The target was the FKBP-type PPIase domain of trigger factor from Staphylococcus aureus.

Target sequence: GDTVNIDFSGSVDGEEFEGGQAEGYDLEIGSGSFIPGFEEQLEGMKVDEEKDVVVTFPEEYHAEELAGKEATFKTKVNEIKFKEVP

Starting antibody Fv, with heavy (HC) and light (LC) chains each numbered sequentially: VH: QVELVQSGAEVKKPGESLKISCKGSGYTFTSSNIGWVRQAPGKGLEWMGIISPRIGTARYSPSFQGQVTISADKSISTAYLQWSSLKASDTAMYYCARPGLSLLNFSLAYWGQGTLVTVSS VL: DIALTQPASVSGSPGQSITISCTGTSSNVGAGNNVSWYQQHPGKAPKLMIYEVSKRPSGVSNRFSGSKSGNTASLTISGLQAEDEADYYCSSFNFDSYSTVFGGGTKLTVL

This is the structural model for those sequences.
Amino acid sequence: GDTVNIDFSGSVDGEEFEGGQAEGYDLEIGSGSFIPGFEEQLEGMKVDEEKDVVVTFPEEYHAEELAGKEATFKTKVNEIKFKEVP
Amino acid sequence: QVELVQSGAEVKKPGESLKISCKGSGYTFTSSNIGWVRQAPGKGLEWMGIISPRIGTARYSPSFQGQVTISADKSISTAYLQWSSLKASDTAMYYCARPGLSLLNFSLAYWGQGTLVTVSS
Amino acid sequence: DIALTQPASVSGSPGQSITISCTGTSSNVGAGNNVSWYQQHPGKAPKLMIYEVSKRPSGVSNRFSGSKSGNTASLTISGLQAEDEADYYCSSFNFDSYSTVFGGGTKLTVL
């Protein structure tokens, strides 16, 4: 439920791919808004911490050049926003 | 350049089977998935499911699981939507559509012209 | 599937700006979720107008803009023209289910 604000830069086989970068990206943990396996690896990270997040794109992914491939996302947490329950 | 051309309109009776097609051209057919979208007369767009022509695996919206079959024949660059037994409620316009424009995001950049299916007794 | 909420209709006069809302949850519209918008004229296939919340495909007029705040995405059409009269749909994609959800659609009337 918490939202993390992150910068990330993705690569496959050491090569950055178009559209795999973002700064200030808001990701709600548990939302399914990003590639499976990604958000779980952000758990326990601190503000300003950097981590290489490694995920594998699903085999049926809509972009052939990424389908079934392992990607590394160099990820930095800028802010952690805790969800407020009404 | 990218083009999705669908088979022609169909008039059917309840209980009949039907297979409609979507032929892709202007790109390597196996390089992208093909999705299907239903629009009942006067109604909105409904996601039905998607297929990877490369591996032949289809995924369905829960509302359509078990109701239709999505398939592809990559040798002729064609995707299919199929019913084993049509119902009057299957009367709708059916579109095929293909993602594009972004590798990490899903948006339906290319659409077929639609196939009108009318099911009436 | 949870449908995205859009007003059933909106209207405006030529030259005005109008905004169509698309409300969902933090799981489909909010946070980092990407939202797309489609325009559909009667009898025609939908056309992608906005992707990734605010980006325009090549050939789409800069009169169309998209934005998002909280769990609501917005499509704004400035300098309204008669040809903008159409149905408009928002959509989002969920990676876990690998499926798309559409909004219920908004009929734009140009008076």

All structures and effects described here came from prediction, not measurement, and real binding may differ.

The first mutant, LC N94S, scored far below the starting design, which remained the reference. In CDR-L3, the asparagine had hydrogen-bonded to the backbone of target S31. Serine may be too short to make that bond, although the mutant could not be placed reliably enough to tell.

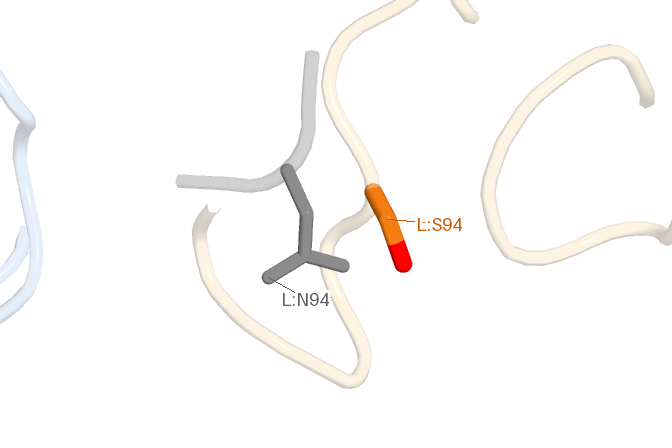
LC N94S, with the old binder overlaid on the new pose, the old side chain gray and the new one orange; target residues, blue in other close-ups, are too distant to appear. Throughout, dashed lines are the polar contacts of just the one model drawn; a bond that most other predictions lack is treated as absent in the text.

HC F106N, in CDR-H3, was expected to reduce affinity sharply. The phenylalanine had rested against target H62, and with asparagine no dependable binding mode emerged. A small polar amide was probably a poor substitute for a broad ring against the histidine.

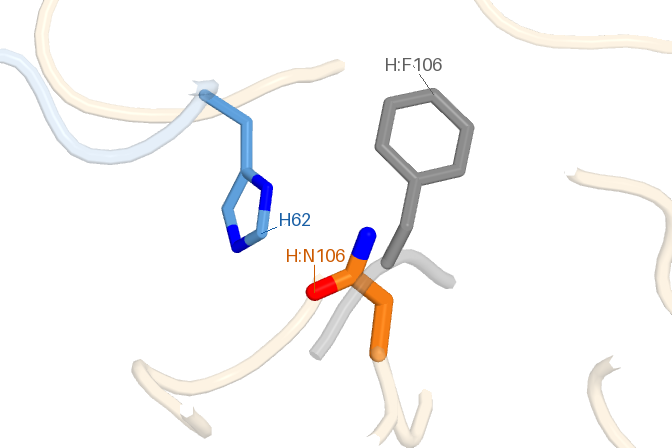
HC F106N with target H62.

LC F95A also fell far below the reference. This CDR-L3 residue had made a main-chain hydrogen bond with target G32 while laying its ring against target S33, F34 and Y61. Alanine retains the backbone groups, yet the pose became uncertain, suggesting that the ring's packing held the loop in place.

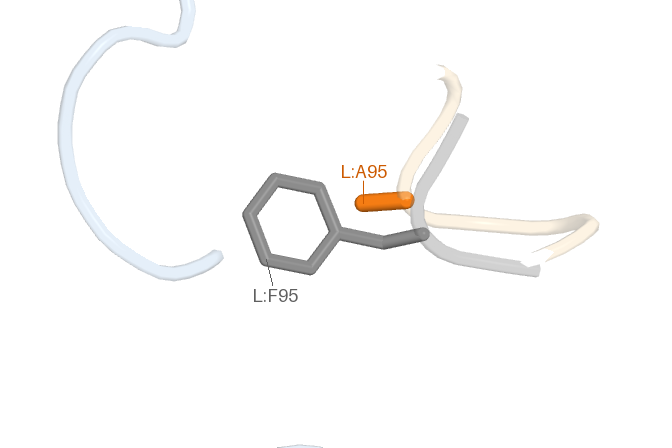
LC F95A, with the old binder overlaid on the new pose and no target residue near enough to draw.

Next door, LC D96L was expected to enhance affinity and became the reference. The aspartate had only grazed target G32 and P36, whereas leucine settled against G32. LC F95 gained contact with target P36, and HC S32 and HC R54 formed hydrogen bonds to the backbone of target H62 and Y61, respectively, though HC L103 left target A63. Better packing and the removal of a negative charge facing an acidic target may both have helped.

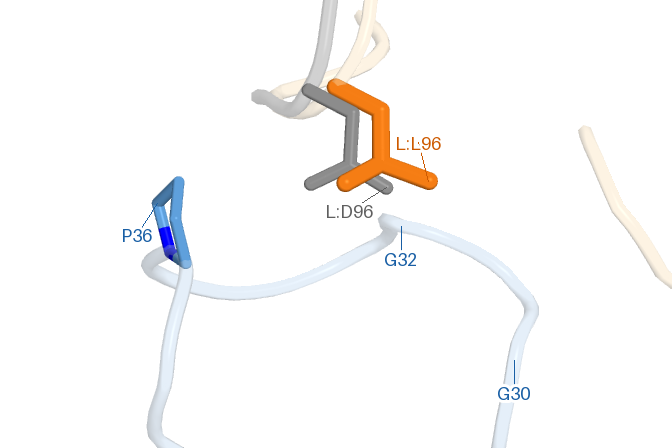
LC D96L with target G30, G32 and P36.

With HC I55K, in CDR-H2, predicted affinity dropped steeply. The isoleucine had lain against target E59 and E60, so lysine might have seemed a natural partner, but the mutant gave no trustworthy pose. Perhaps the site needed compact nonpolar packing more than another positive charge near HC R54 and HC R59.

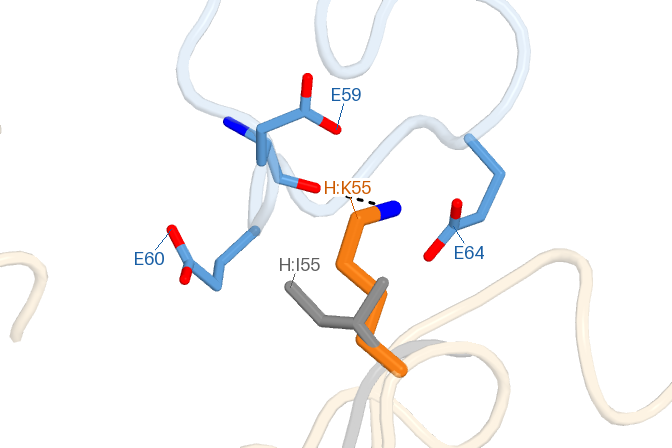
HC I55K with target E59, E60 and E64.

LC F95Y scored about level with the reference and was not kept. Tyrosine preserved the main-chain bond to target G32 and the contacts with target S33 through P36 and Y61, and added a hydrogen bond to Y61. Elsewhere, HC L104 gained a backbone bond to that same tyrosine while HC R54 lost its bond there. These and other small shifts apparently cancelled out.

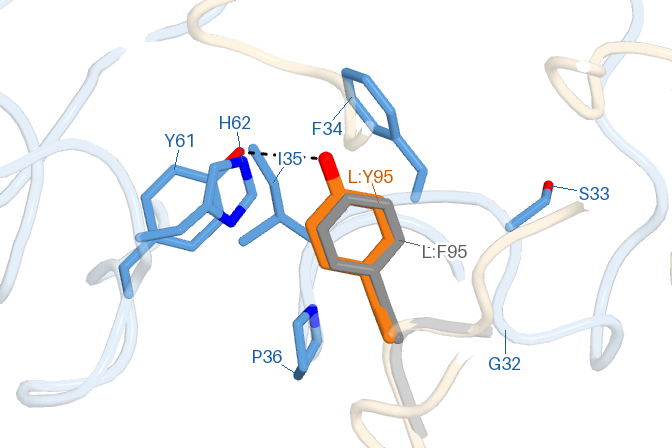
LC F95Y with target G32 through P36, Y61 and H62.

LC G32N, in CDR-L1, scored above the reference and was carried forward with LC D96L. The glycine backbone had hydrogen-bonded to target Y25 and D26; asparagine gave up those bonds and took over contact with target S33 from LC N33. New hydrogen bonds joined the LC S27 backbone to target E28 and HC N105 to target Y25, and HC L103 reached target F17. Against that, HC L104 left target G19 and LC Y98 lost its bond to target E60. The benefit may have come from this wider resettling as much as from the amide itself.

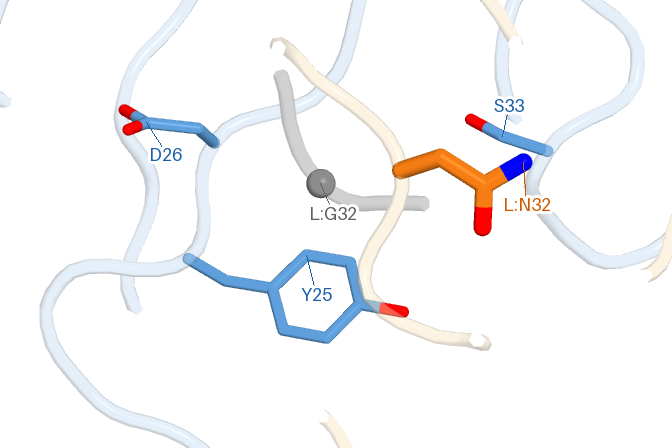
LC G32N with target Y25, D26 and S33.

HC N105A was expected to enhance affinity further and joined the reference. This CDR-H3 position lost its side-chain hydrogen bond to target Y25 but kept its backbone bond to target H62, and nothing else changed. The contacts alone did not explain the gain; possibly the amide's bond had not repaid the cost of removing its water.

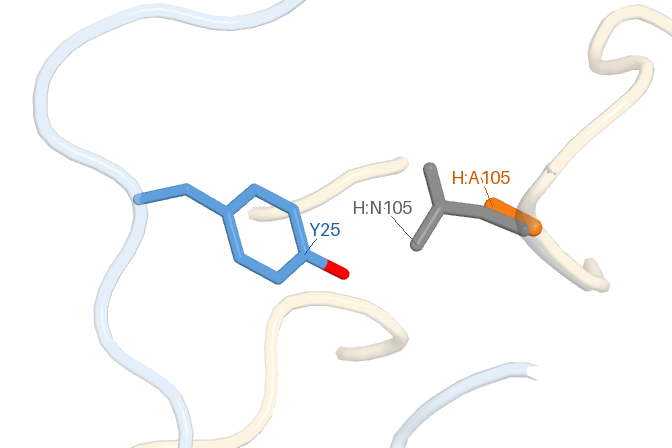
HC N105A with target Y25.

A large loss of predicted affinity followed LC N34D. In the reference, this CDR-L1 asparagine hydrogen-bonded to the backbone of target S33, whereas aspartate made no lasting contact. The bonds from HC S32 and HC R54 to target H62 and Y61 also disappeared, despite some new packing elsewhere. Aspartate has nearly the same shape but cannot donate a hydrogen bond, and its charge was probably unwelcome on this acidic target.

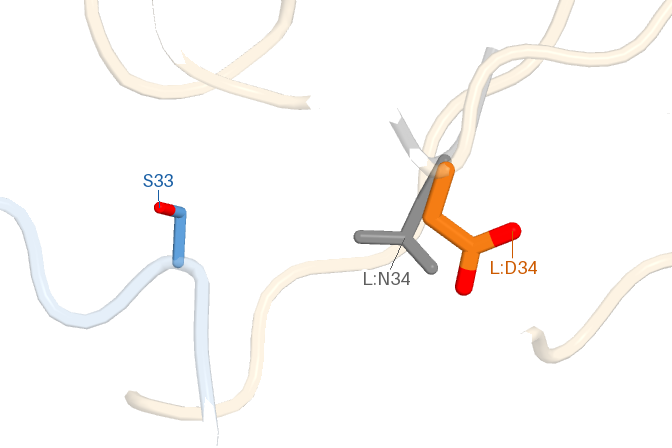
LC N34D with target S33.

The reversion LC N32G, now in the presence of HC A105, scored below the reference. Glycine recovered its backbone bonds to target Y25 and D26 but gave up target S33. HC L103 and HC L104 lost contact with target F17 and F8, respectively, and LC A31 with target E28. Asparagine was thus preferred in both backgrounds, plausibly for the packing it supported across the interface.

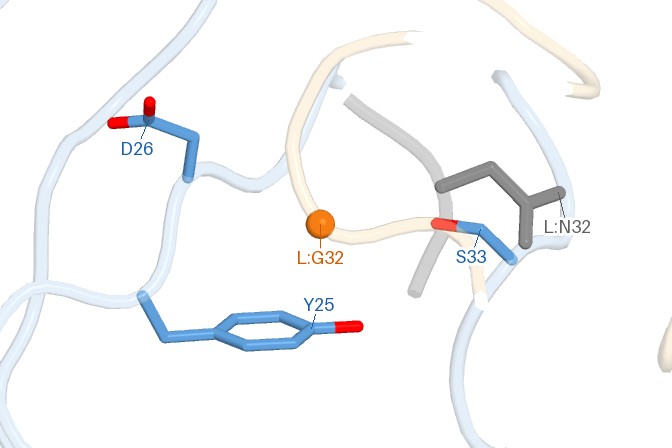
LC N32G with target Y25, D26 and S33.

HC F106Y was expected to reduce affinity. The ring still lay against target H62, and LC F95 now touched that histidine too, but HC S32 lost its bond to the H62 backbone and LC S27 drew away from target S31. The added hydroxyl may have disturbed a close fit, although the penalty was milder than with asparagine.

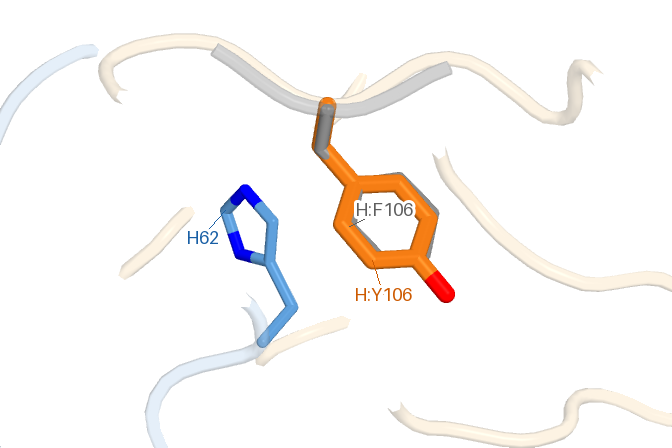
HC F106Y with target H62.

LC F95Y, tried again with LC N32 and HC A105 in place, this time scored below the reference. Tyrosine kept most of the phenylalanine's contacts but lost target P36 and made no hydrogen bond to target Y61. LC N34 also lost its bond to target S33, and extra CDR-H3 packing apparently did not compensate. Whether the hydroxyl was tolerated seemed to depend on the surrounding loops.

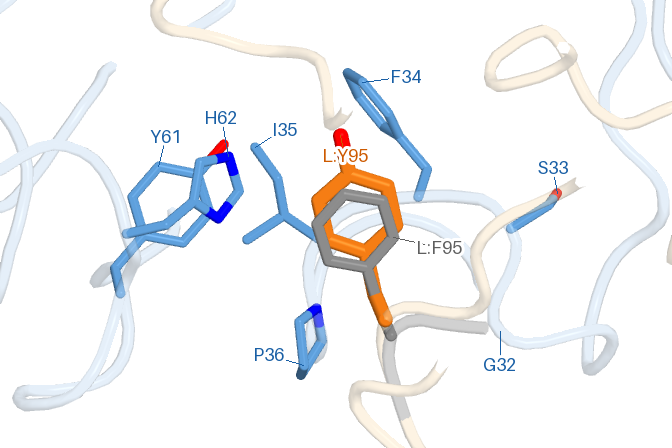
LC F95Y with target G32, S33, F34, I35, P36, Y61 and H62.

LC S27T came out far below the reference. The CDR-L1 serine had touched target S31 and hydrogen-bonded through its backbone to target E28; threonine only brushed these residues and target S33 and K83. LC S26 lost its bond to target E28, while LC A31 formed main-chain bonds with target L27 and E28. The β-branched side chain probably pushed the loop into a less favorable arrangement.

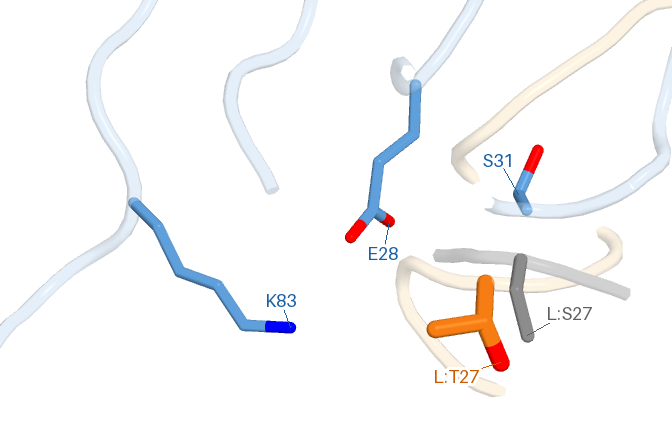
LC S27T with target E28, S31 and K83.

HC L104Y was expected to reduce affinity greatly. This CDR-H3 leucine had nestled among target F8, F17, G20, F34, F57 and F73. Tyrosine kept only F34 of that group, touching target G19 and making a backbone bond to target Y61 instead. HC L103 lost target F17, and HC S32 and LC N33 lost their bonds to target H62 and D26. The pocket seemed unable to accept the longer, more polar side chain.

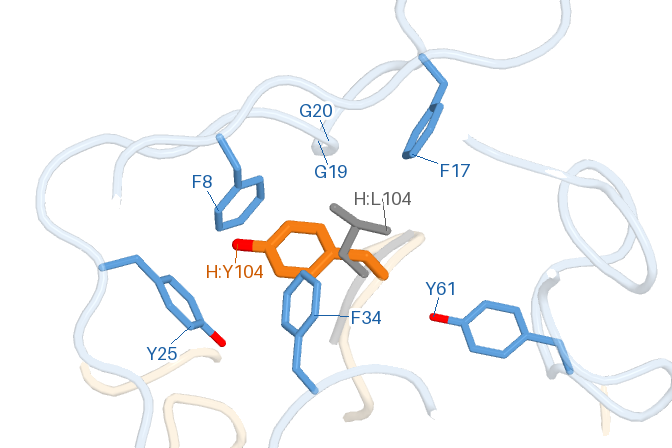
HC L104Y with target F8, F17, G19, G20, Y25, F34 and Y61.

The best design combined HC N105A with LC G32N/D96L. It scored far above the starting Fv, and its interface was predicted with confidence.

Final sequence: VH: QVELVQSGAEVKKPGESLKISCKGSGYTFTSSNIGWVRQAPGKGLEWMGIISPRIGTARYSPSFQGQVTISADKSISTAYLQWSSLKASDTAMYYCARPGLSLLAFSLAYWGQGTLVTVSS VL: DIALTQPASVSGSPGQSITISCTGTSSNVGANNNVSWYQQHPGKAPKLMIYEVSKRPSGVSNRFSGSKSGNTASLTISGLQAEDEADYYCSSFNFLSYSTVFGGGTKLTVL

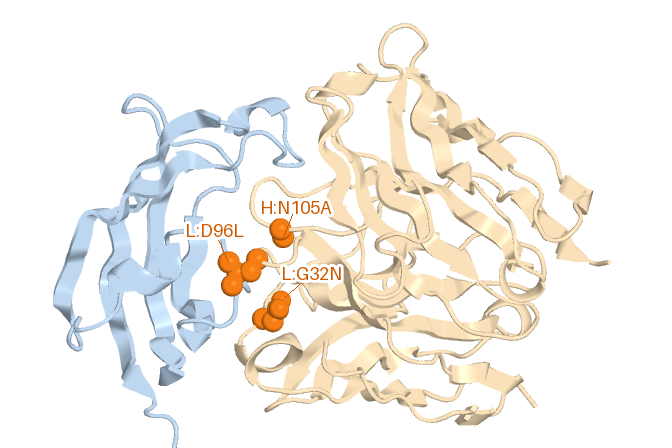
The final complex, with the target pale blue, the binder pale orange and the side chains changed from the start shown as orange spheres.

Taken together, the predictions favored well-fitted nonpolar side chains against the target's rings: leucine at HC 104 in the phenylalanine-lined pocket, phenylalanine at HC 106 against target H62, and phenylalanine at LC 95 across target S33 through P36 and Y61. Replacing either binder phenylalanine with a small residue was very costly, and tyrosine was at best neutral at these positions. Leucine was preferred to aspartate at LC 96, isoleucine to lysine at HC 55, and alanine to asparagine at HC 105, where the backbone bond appeared sufficient.

Along target E28 through S33, the predictions favored small, neutral polar residues: asparagine at LC 32 for packing, asparagines at LC 34 and LC 94 for bonds to the target backbone, and an unbranched serine at LC 27. HC N33, HC R59 and LC Y98 also engaged target E60 and H62, but were never varied. The changes to avoid were new charges at LC 34 or HC 55, even an apparently complementary one, and seemingly conservative swaps that altered a side chain's reach or branching. An extra hydrogen bond alone was no guarantee of higher predicted affinity.